# A minibinder on the helical face of a bacterial PIN domain

The surface covered by the binder lay on a bacterial PIN domain-containing protein, where helices bearing hydrophobic and polar side chains adjoined a positively charged loop. The binder had 80 residues, forming three helices and a short tail. All structures and binding effects described here were predicted by a model, and none is an experimental finding.

Target sequence: MTEHIFVDTSALIALGNKRDAFHFQAIGINDKLSRSNITFVTTSAILLEFGNAFSTVTLKPFAIKLIDAIRQSKKWTSILVDENIISRSFELYRQMMDKEWGLVDCASIHVAKNMGIKDIFSTDHHFEQAGFQILLKRPA

Starting binder: NEEEEDEEEIKRDVKFYLDIYKRRVKANGRKVDPEDEKKFKKKLEKALKEIAKSDSDEVVFLLQGFFFFHFFLFFPPPRQ

A model of the two together, with the target as the first chain:
Amino acid sequence: MTEHIFVDTSALIALGNKRDAFHFQAIGINDKLSRSNITFVTTSAILLEFGNAFSTVTLKPFAIKLIDAIRQSKKWTSILVDENIISRSFELYRQMMDKEWGLVDCASIHVAKNMGIKDIFSTDHHFEQAGFQILLKRPA
Amino acid sequence: NEEEEDEEEIKRDVKFYLDIYKRRVKANGRKVDPEDEKKFKKKLEKALKEIAKSDSDEVVFLLQGFFFFHFFLFFPPPRQ
Repeated sequence: MTEHIFVDTSALIALGNKRDAFHFQAIGINDKLSRSNITFVTTSAILLEFGNAFSTVTLKPFAIKLIDAIRQSKKWTSILVDENIISRSFELYRQMMDKEWGLVDCASIHVAKNMGIKDIFSTDHHFEQAGFQILLKRPA
Repeated sequence: NEEEEDEEEIKRDVKFYLDIYKRRVKANGRKVDPEDEKKFKKKLEKALKEIAKSDSDEVVFLLQGFFFFHFFLFFPPPRQ
């Protein structure tokens, strides 16, 4: 039985930047998960968000290699954010007037919930508010 | 002193990444070749020293992504 772990932009940033507060934690988690029988899950919205953030001439080659590796890997699944997911995400976005959940967060929450995912490779506490377990936590 | 603290940090980081490299090689059903390990360790030390000197997060991303962790972070295990 294959376990799925959802990955968002914050985890990708932590993995790629040694100075990120979560870097060493993220590298250790990725090492452990990559050697186990799991599938990493992300969305086309996360890939667009990451790619857009890394568009400087210096960073773009890194972003290209990462996105290419994710799209070609059997260990990764990227869920297309189609019109149905956009509609469901916007419904959630509208309902949560008292939360600062972005629309990409809502799409991530919808996809993860629909797939029965419990663990999110992320630093974002919005996933905890939505009832998920985040894997990147600040020390107590 | 800052130079001693940087050298100690680099030694810890080298051990951390080198241990991951060795685990990845073994997980792919291969033995760690001492010459490949030595070459990887030298590249690792060089990159970490350059990262320690840099004031730019952009340079840190480039050095880490291009030389250090593309193989580890973004390559899948060999296909069955």

Each mutant was built from and compared with the baseline, the best design up to that point. Replacements were always in the binder, and were carried forward only when a mutant became the baseline.

## Helix 3 and the tail

The first mutant had arginine in place of Glu58, alanine in place of Phe66 and lysine in place of Arg79. Glu58 had hydrogen-bonded to the target's Thr56 and touched its Thr58 and Leu59. Phe66 had no stable partner, and Arg79 lay near the target's like-charged Lys74. In the prediction, this variant seemed to bind far less strongly than the baseline. No reliable complex emerged. Reversing the charge at 58 may have hurt, but no replacement was tested alone.

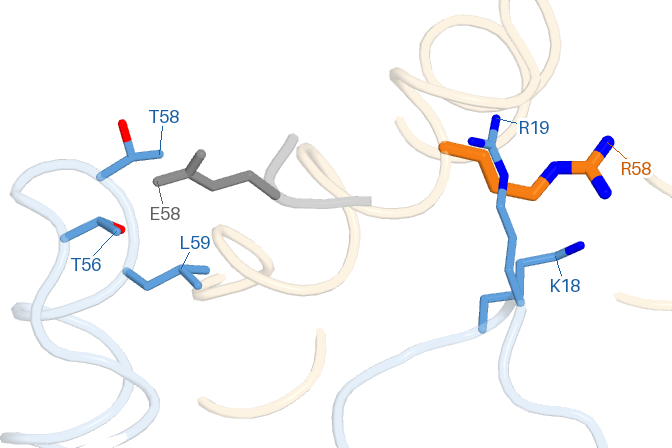
Arginine in place of Glu58, laid onto the earlier pose near the target's Thr56, Thr58 and Leu59, with the old side chain gray, the new one orange and target residues blue. The close-ups each come from a single predicted structure, whose polar contacts are dashed; only those that persist from model to model count as bonds in the text.

Next came isoleucine in place of Pro77, a tail residue that had rested against the target's Lys75. With it, the binder was predicted to hold the target more firmly, and this mutant became the baseline. The isoleucine found no lasting partner, so the contacts did not explain the gain.

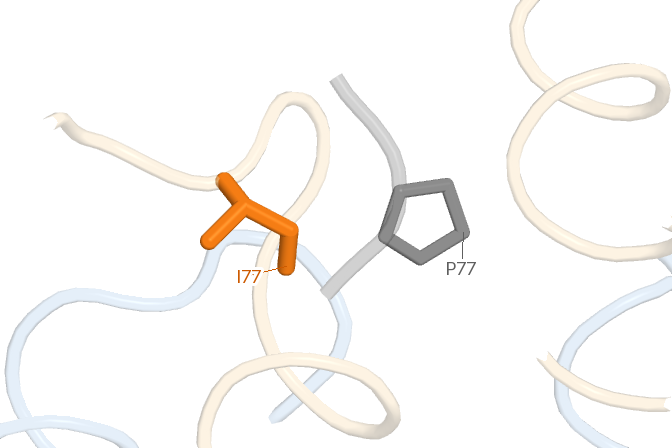
Isoleucine in place of Pro77, with the old binder laid onto the new pose and no target residue close enough to draw.

Isoleucine in place of Glu58 was paired with threonine in place of Val60. Glu58 had been hydrogen-bonding to the target's Thr58, and Val60 leaning on its Arg19. Predicted binding worsened. Ile58 only grazed that arginine, Thr60 lost contact, and the binder shifted, drawing its Phe61 off the target's Leu59 and Phe62. Isoleucine's inability to replace the hydrogen bond probably contributed.

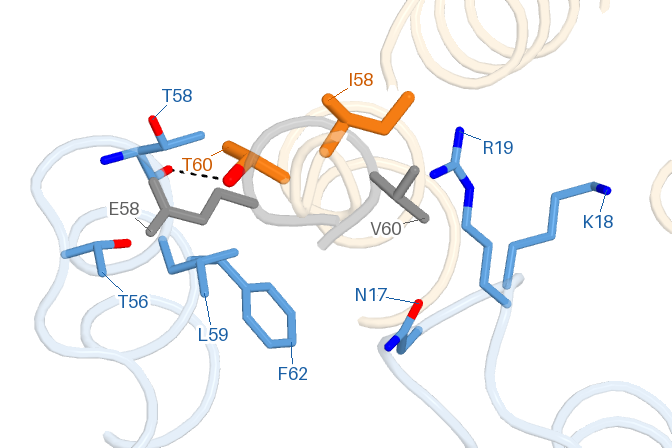
Isoleucine in place of Glu58 and threonine in place of Val60, with the target's Arg19, Thr56, Thr58 and Leu59.

Another mutant put leucine in place of Arg24, tryptophan in place of Val60 and methionine in place of Leu73. Arg24 had brushed the target's Asn30, Asp31 and Ser34, Val60 had met its Arg19, and Leu73 its Trp76. The computed outcome was a decline in binding. Leu24 made little contact and Met73 none that lasted, while Trp60 reached the target's Ile13, Phe54, Leu59 and Phe62. The binder moved and lost salt bridges to the target's Lys18 and Arg19, perhaps displaced by the large ring.

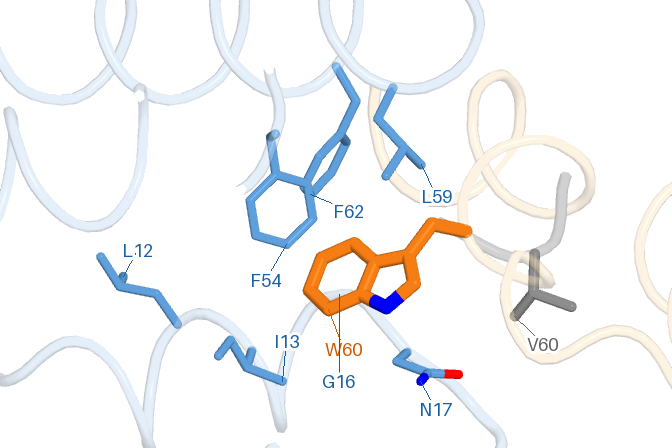
Tryptophan in place of Val60, with the target's Ile13, Phe54, Leu59 and Phe62.

## Around the target's Gly16 and His23

Histidine in place of Tyr17 altered a helix 1 residue that had hydrogen-bonded to the target's His23 and lain against its Phe24. The modelled grip loosened greatly. No trustworthy binding arrangement was found. Histidine is shorter and more polar, and probably could not supply both the hydroxyl's reach and the ring's packing.

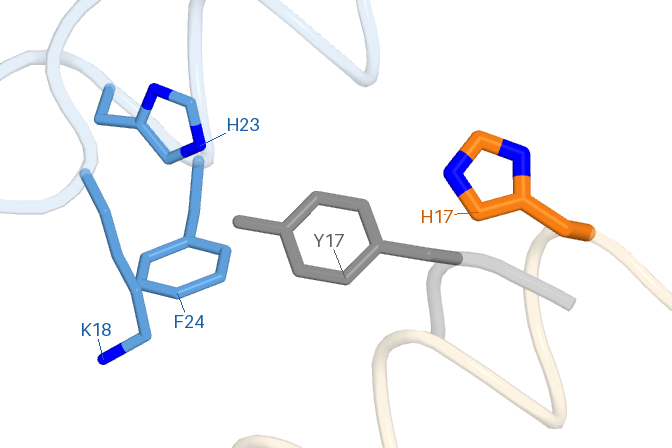
Histidine in place of Tyr17, laid onto the earlier pose beside the target's Lys18, His23 and Phe24.

Threonine in place of Ser54, valine in place of Phe61 and threonine in place of Gln64 came together. Ser54 had made a backbone hydrogen bond with the target's Arg19. Phe61 had sat among the target's Ile13, Gly16, Asn17, Phe54, Leu59 and Phe62, and Gln64 along its residues 16 to 18, bonding to the Lys18 backbone. Carrying these, the binder was predicted to bind better, and became the baseline. Both hydrogen bonds survived, and Val61 gave up only the target's Ile13 and Gly16. Compact side chains may have seated helix 3 more comfortably, though the credit could not be divided.

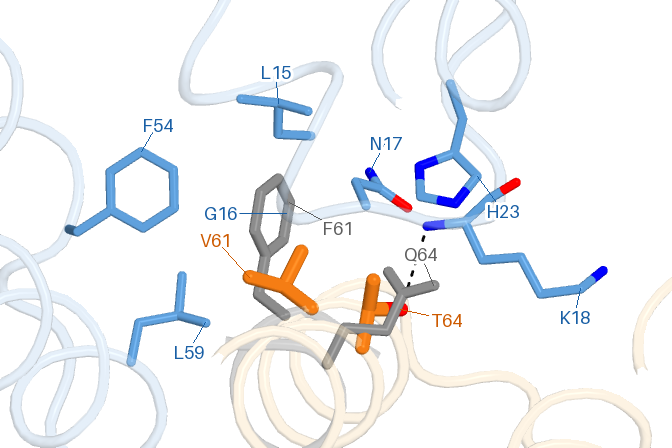
Valine in place of Phe61 and threonine in place of Gln64, with the target's Gly16, Asn17, Lys18, Phe54 and Leu59.

The next mutant had alanine in place of Glu50, tyrosine in place of Val61 and phenylalanine in place of Thr64. Glu50 had no target partner, and the other two made the contacts just described. This variant appeared, by prediction, to bind less strongly. Tyr61 hydrogen-bonded to the target's Ile13 backbone, and binder Phe68 gained contacts, but Phe64 left the target's Lys18 backbone for its His23. That lost bond, or crowding by the rings, may have outweighed the additions.

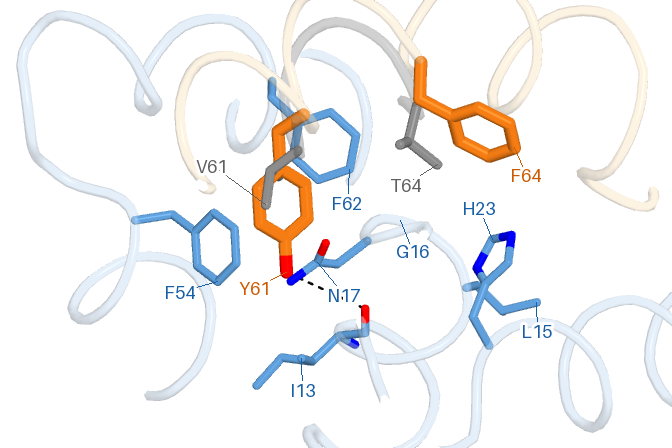
Tyrosine in place of Val61 and phenylalanine in place of Thr64, with the target's Ile13, Gly16, Asn17 and His23.

## The faces of helices 1 and 3

Valine in place of Ile20 accompanied isoleucine in place of His70. Ile20 had touched the target's Asp31, while His70 had no regular partner. With this pair, the modelled binder held the target more firmly, giving a new baseline. Val20 kept its contact, Ile70 met the target's Lys65, and binder Phe69 gained the target's Phe62. Extra nonpolar packing along helix 3 was a plausible cause.

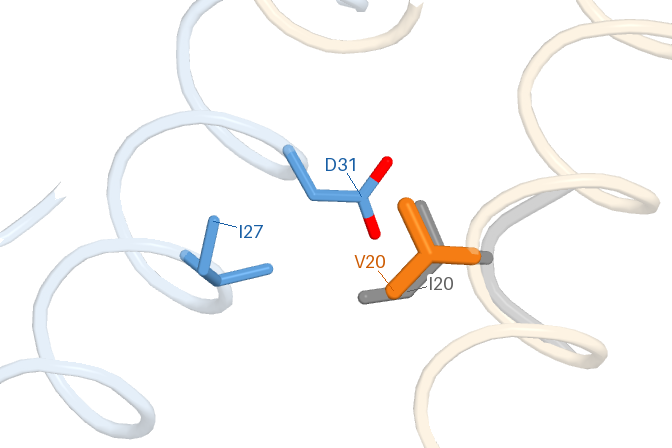
Valine in place of Ile20, with the target's Ile27 and Asp31.

Asparagine in place of Phe16 changed a residue that had covered the target's Phe24 and Ile27. Binding was predicted to worsen. Asn16 reached only the phenylalanine, and binder Arg23 stopped resting on the target's Arg35. A small polar amide was probably poor cover for this greasy patch.

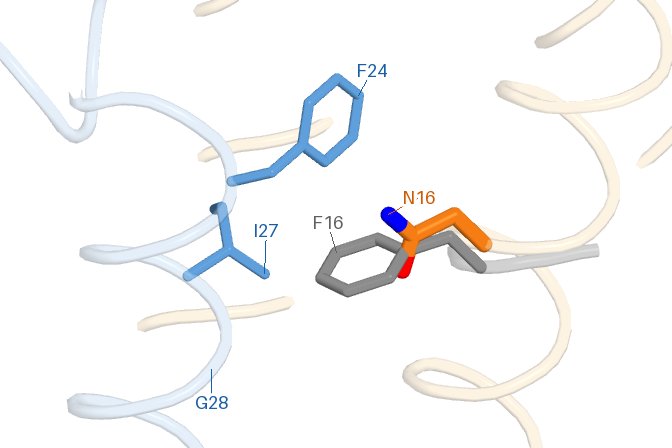
Asparagine in place of Phe16, with the target's Phe24, Ile27 and Gly28.

Tryptophan in place of Phe16 was then combined with tyrosine in place of Phe69 and methionine in place of Phe74. Phe16 had covered that same patch, Phe69 the target's Leu15, Phe62 and Leu66, and Phe74 its Leu66, Ala69, Ile70 and Trp76. The result was a large decline in computed binding. Trp16 missed the target's Ile27, Tyr69 touched only its Lys65, and Met74 disengaged. Despite gains elsewhere, these side chains apparently fitted the hydrophobic surface less well.

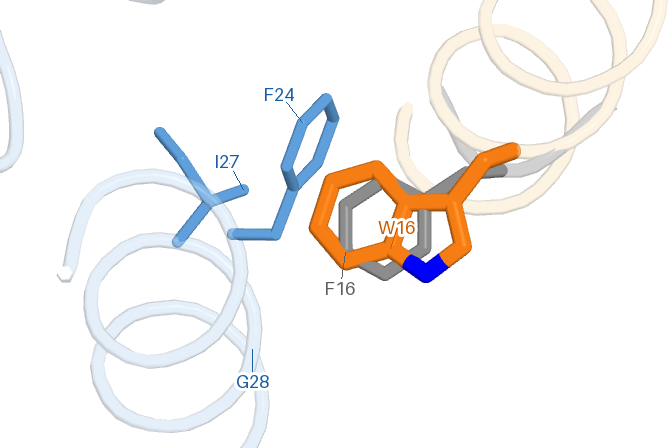
Tryptophan in place of Phe16, with the target's Phe24, Ile27 and Gly28.

Lysine in place of Arg24 came with proline in place of Leu62. Arg24 had skimmed the target's Asn30, Asp31 and Ser34, and Leu62 its Thr58 and Leu59. The predicted grip loosened. Lys24 just reached the serine, Pro62 made no lasting contact, and the binder shifted, breaking the salt bridge from its Asp57 to the target's Arg19. Proline lacks a backbone NH and may have distorted helix 3.

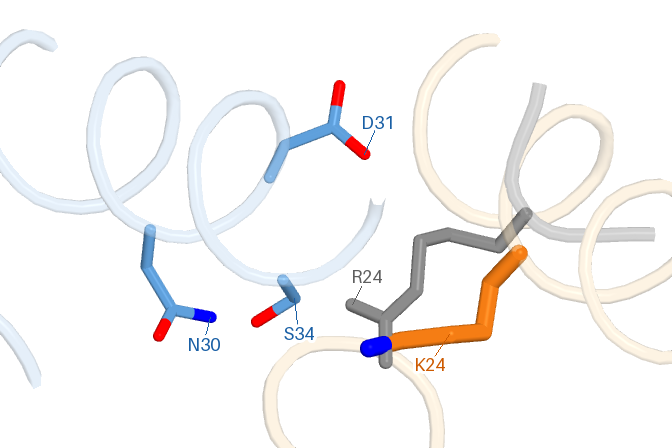
Lysine in place of Arg24, with the target's Asn30, Asp31 and Ser34.

Alanine in place of Gly65 added a methyl group where the binder had lightly touched the target's Gly16 and Phe62. Carrying it, the binder was expected to bind about as well as the baseline, which stayed unchanged. Ala65 settled against the target's Phe62, but binder Phe74 lost the target's Ala69 and Ile70, and binder Asp13 some contact with its Lys18. The changes may have cancelled.

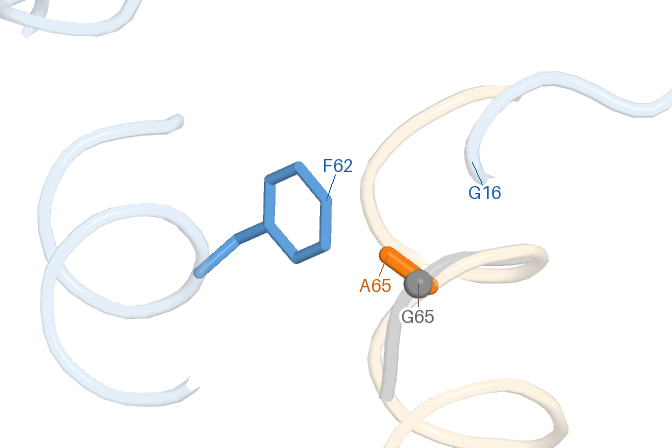
Alanine in place of Gly65, with the target's Gly16 and Phe62.

## The polar edges

Glutamine in place of Arg24 was joined by phenylalanine in place of Leu73. Arg24 had only skirted the target's Asn30, Asp31 and Ser34, and Leu73 was by then touching that asparagine. The variant seemed to bind more strongly in the model, and became the baseline. Gln24 hydrogen-bonded to the target's Asp31 and Ser34, while Phe73 had no consistent partner in this structure. The amide's bonds were the likelier explanation, though untested alone.

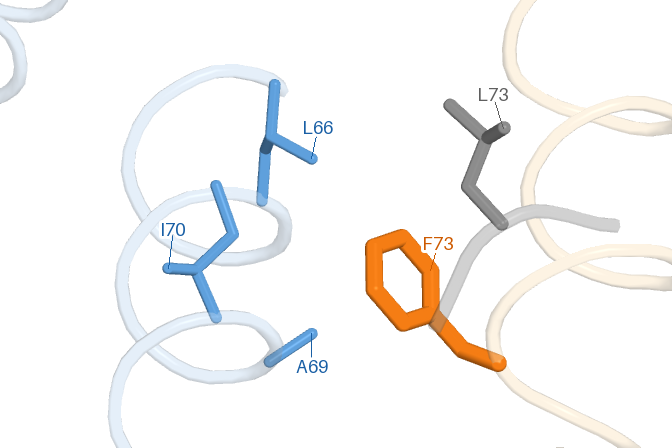
Phenylalanine in place of Leu73, with the old binder laid onto the new pose near the target's Leu66, Ala69 and Ile70.

Then came arginine in place of Phe16, asparagine in place of Gln24 and tryptophan in place of Phe67. Phe16 had lain on the target's Phe24 and Ile27, Gln24 had bonded to its Asp31 and Ser34, and Phe67 had been unengaged. With these, the binder was predicted to hold the target far less firmly. Trp67 reached the target's Phe62, but Arg16 lost its Ile27 and the shorter Asn24 its Ser34. The binder also moved, breaking the salt bridge from its Arg23 to the target's Asp31. Helix 1 had probably become poorly seated.

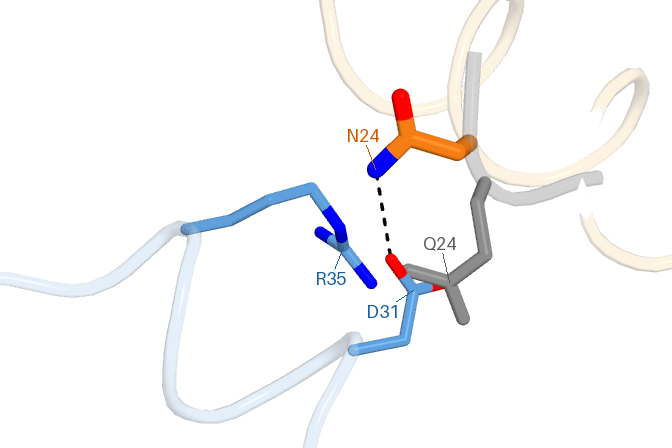
Asparagine in place of Gln24, with the old binder laid onto the new pose near the target's Asp31 and Arg35.

Valine in place of Ile10, valine in place of Ala52 and glutamate in place of Phe75 followed. Of the old residues, only Ala52 had approached the target, faintly, at its Arg19. Computed binding improved, and this mutant became the baseline. The valines added no contacts, but Glu75 formed a salt bridge with the target's Lys65, and binder Ile70 gained the target's Leu66. Trading an unengaged ring for a complementary charge plausibly helped.

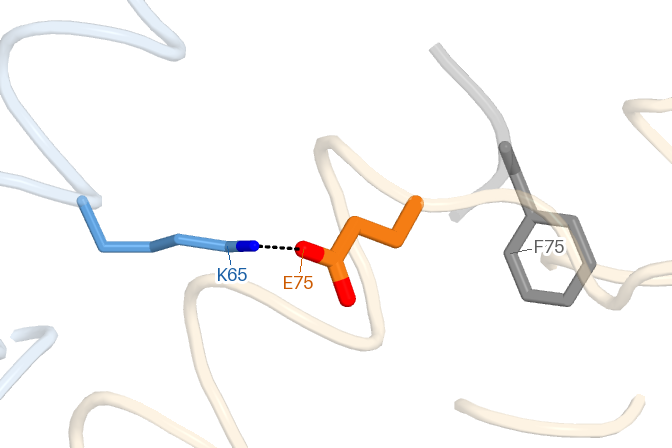
Glutamate in place of Phe75, with the old binder laid onto the new pose beside the target's Lys65.

## The acidic start of helix 1 and the aromatic contacts

Alanine in place of Glu8 changed a residue with no persistent target contact. The predicted outcome was a decline in binding. Ala8 was equally unengaged, yet binder Ile70 lost the target's Phe62 and Leu66, and binder Phe73 traded the target's Ile27 for its Trp76. The contacts did not reveal how the effect travelled so far.

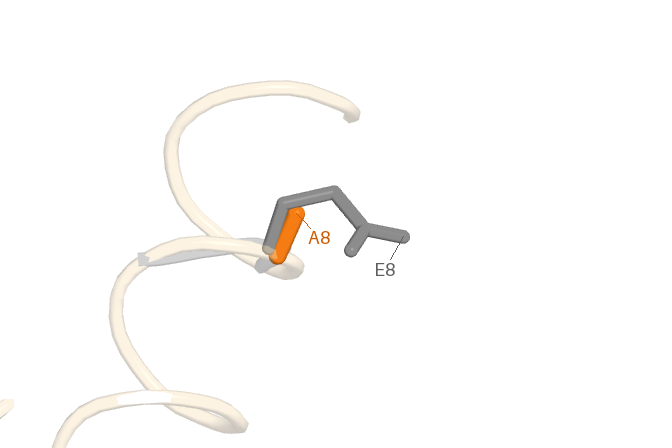
Alanine in place of Glu8, with no target residue close enough to draw.

Valine in place of Asp13 was paired with methionine in place of Phe16. Asp13 had formed a salt bridge with the target's Lys18 and touched its Phe24, while Phe16 covered its Phe24 and Ile27. The modelled grip loosened sharply. No dependable complex was obtained. Removing a charge pair and an aromatic ring together probably left helix 1 poorly anchored.

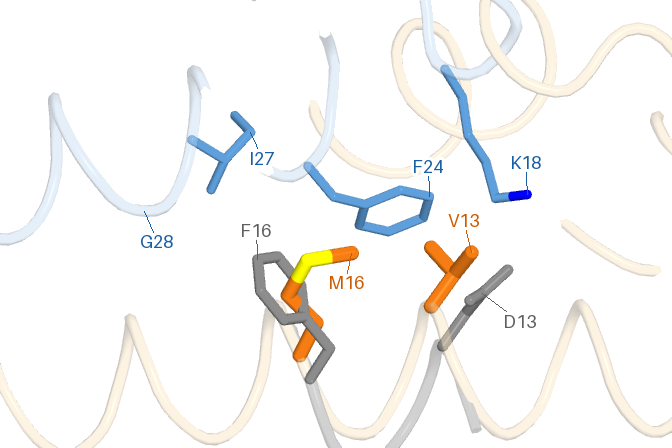
Methionine in place of Phe16 and valine in place of Asp13, laid onto the earlier pose near the target's Lys18, Phe24 and Ile27.

Lysine in place of Glu2 came with glutamate in place of Phe66. Glu2 had no target partner, whereas Phe66 by then rested on the target's Pro61, Phe62 and Lys65. Carrying both, the binder was predicted to bind far worse. Neither new residue engaged, the binder shifted, and its Phe69 and Ile70 lost contacts. A carboxylate probably suited this largely nonpolar site poorly, despite the nearby lysine.

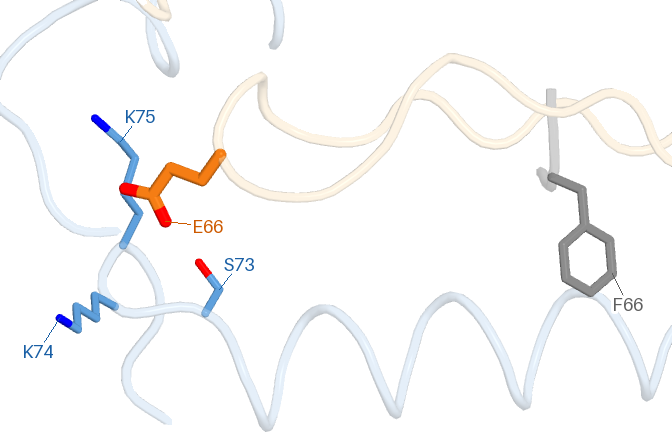
Glutamate in place of Phe66, with the old binder laid onto the new pose near the target's Ser73, Lys74 and Lys75.

## The whole interface

The best design was the baseline that introduced Glu75. It also carried Val10, Val20, Gln24, Val52, Thr54, Val61, Thr64, Ile70, Phe73 and Ile77. It was predicted to bind far better than the starting binder, with a confidently modelled interface.

Final binder: NEEEEDEEEVKRDVKFYLDVYKRQVKANGRKVDPEDEKKFKKKLEKALKEIVKTDSDEVVVLLTGFFFFIFFFFEPIPRQ

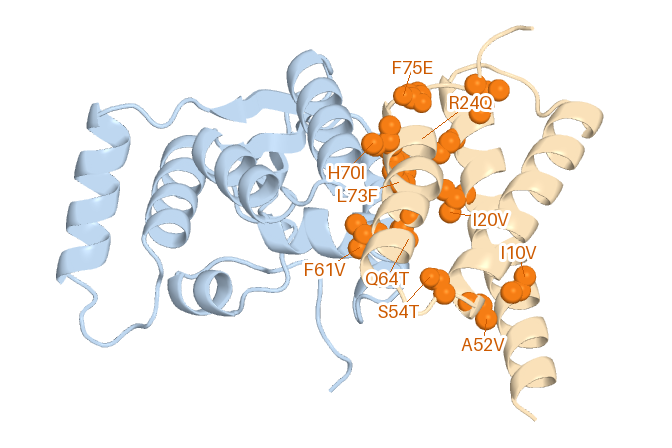
The whole final complex, with the target pale blue, the binder pale orange and side chains that differ from the start as orange spheres.

On helix 1, the predictions favored Phe16 over the target's Phe24 and Ile27, and Tyr17 bonding to its His23. On helix 3, they favored compact Val61 and Thr64 near the target's Asn17, followed by hydrophobic Phe66, Phe69, Ile70 and Phe74 across the surface around its Phe62 and Leu66.

Around this core, the favored design offered acids to the target's basic residues: Glu9 and Asp13 to Lys18, Asp57 to Arg19, and Glu75 to Lys65. Binder Arg23 and Gln24 engaged the target's Asp31, with the glutamine also reaching its Ser34, and binder Glu58 bonded to its Thr56 and Thr58.

The clearest predicted things to avoid, each tested alone, were asparagine at binder position 16, histidine at 17 and alanine at 8. Combined replacements argued more tentatively against bulky rings at 60, 61 and 64, proline at 62, and giving up the acids at 13 and 58 or the phenylalanines at 66, 69 and 74.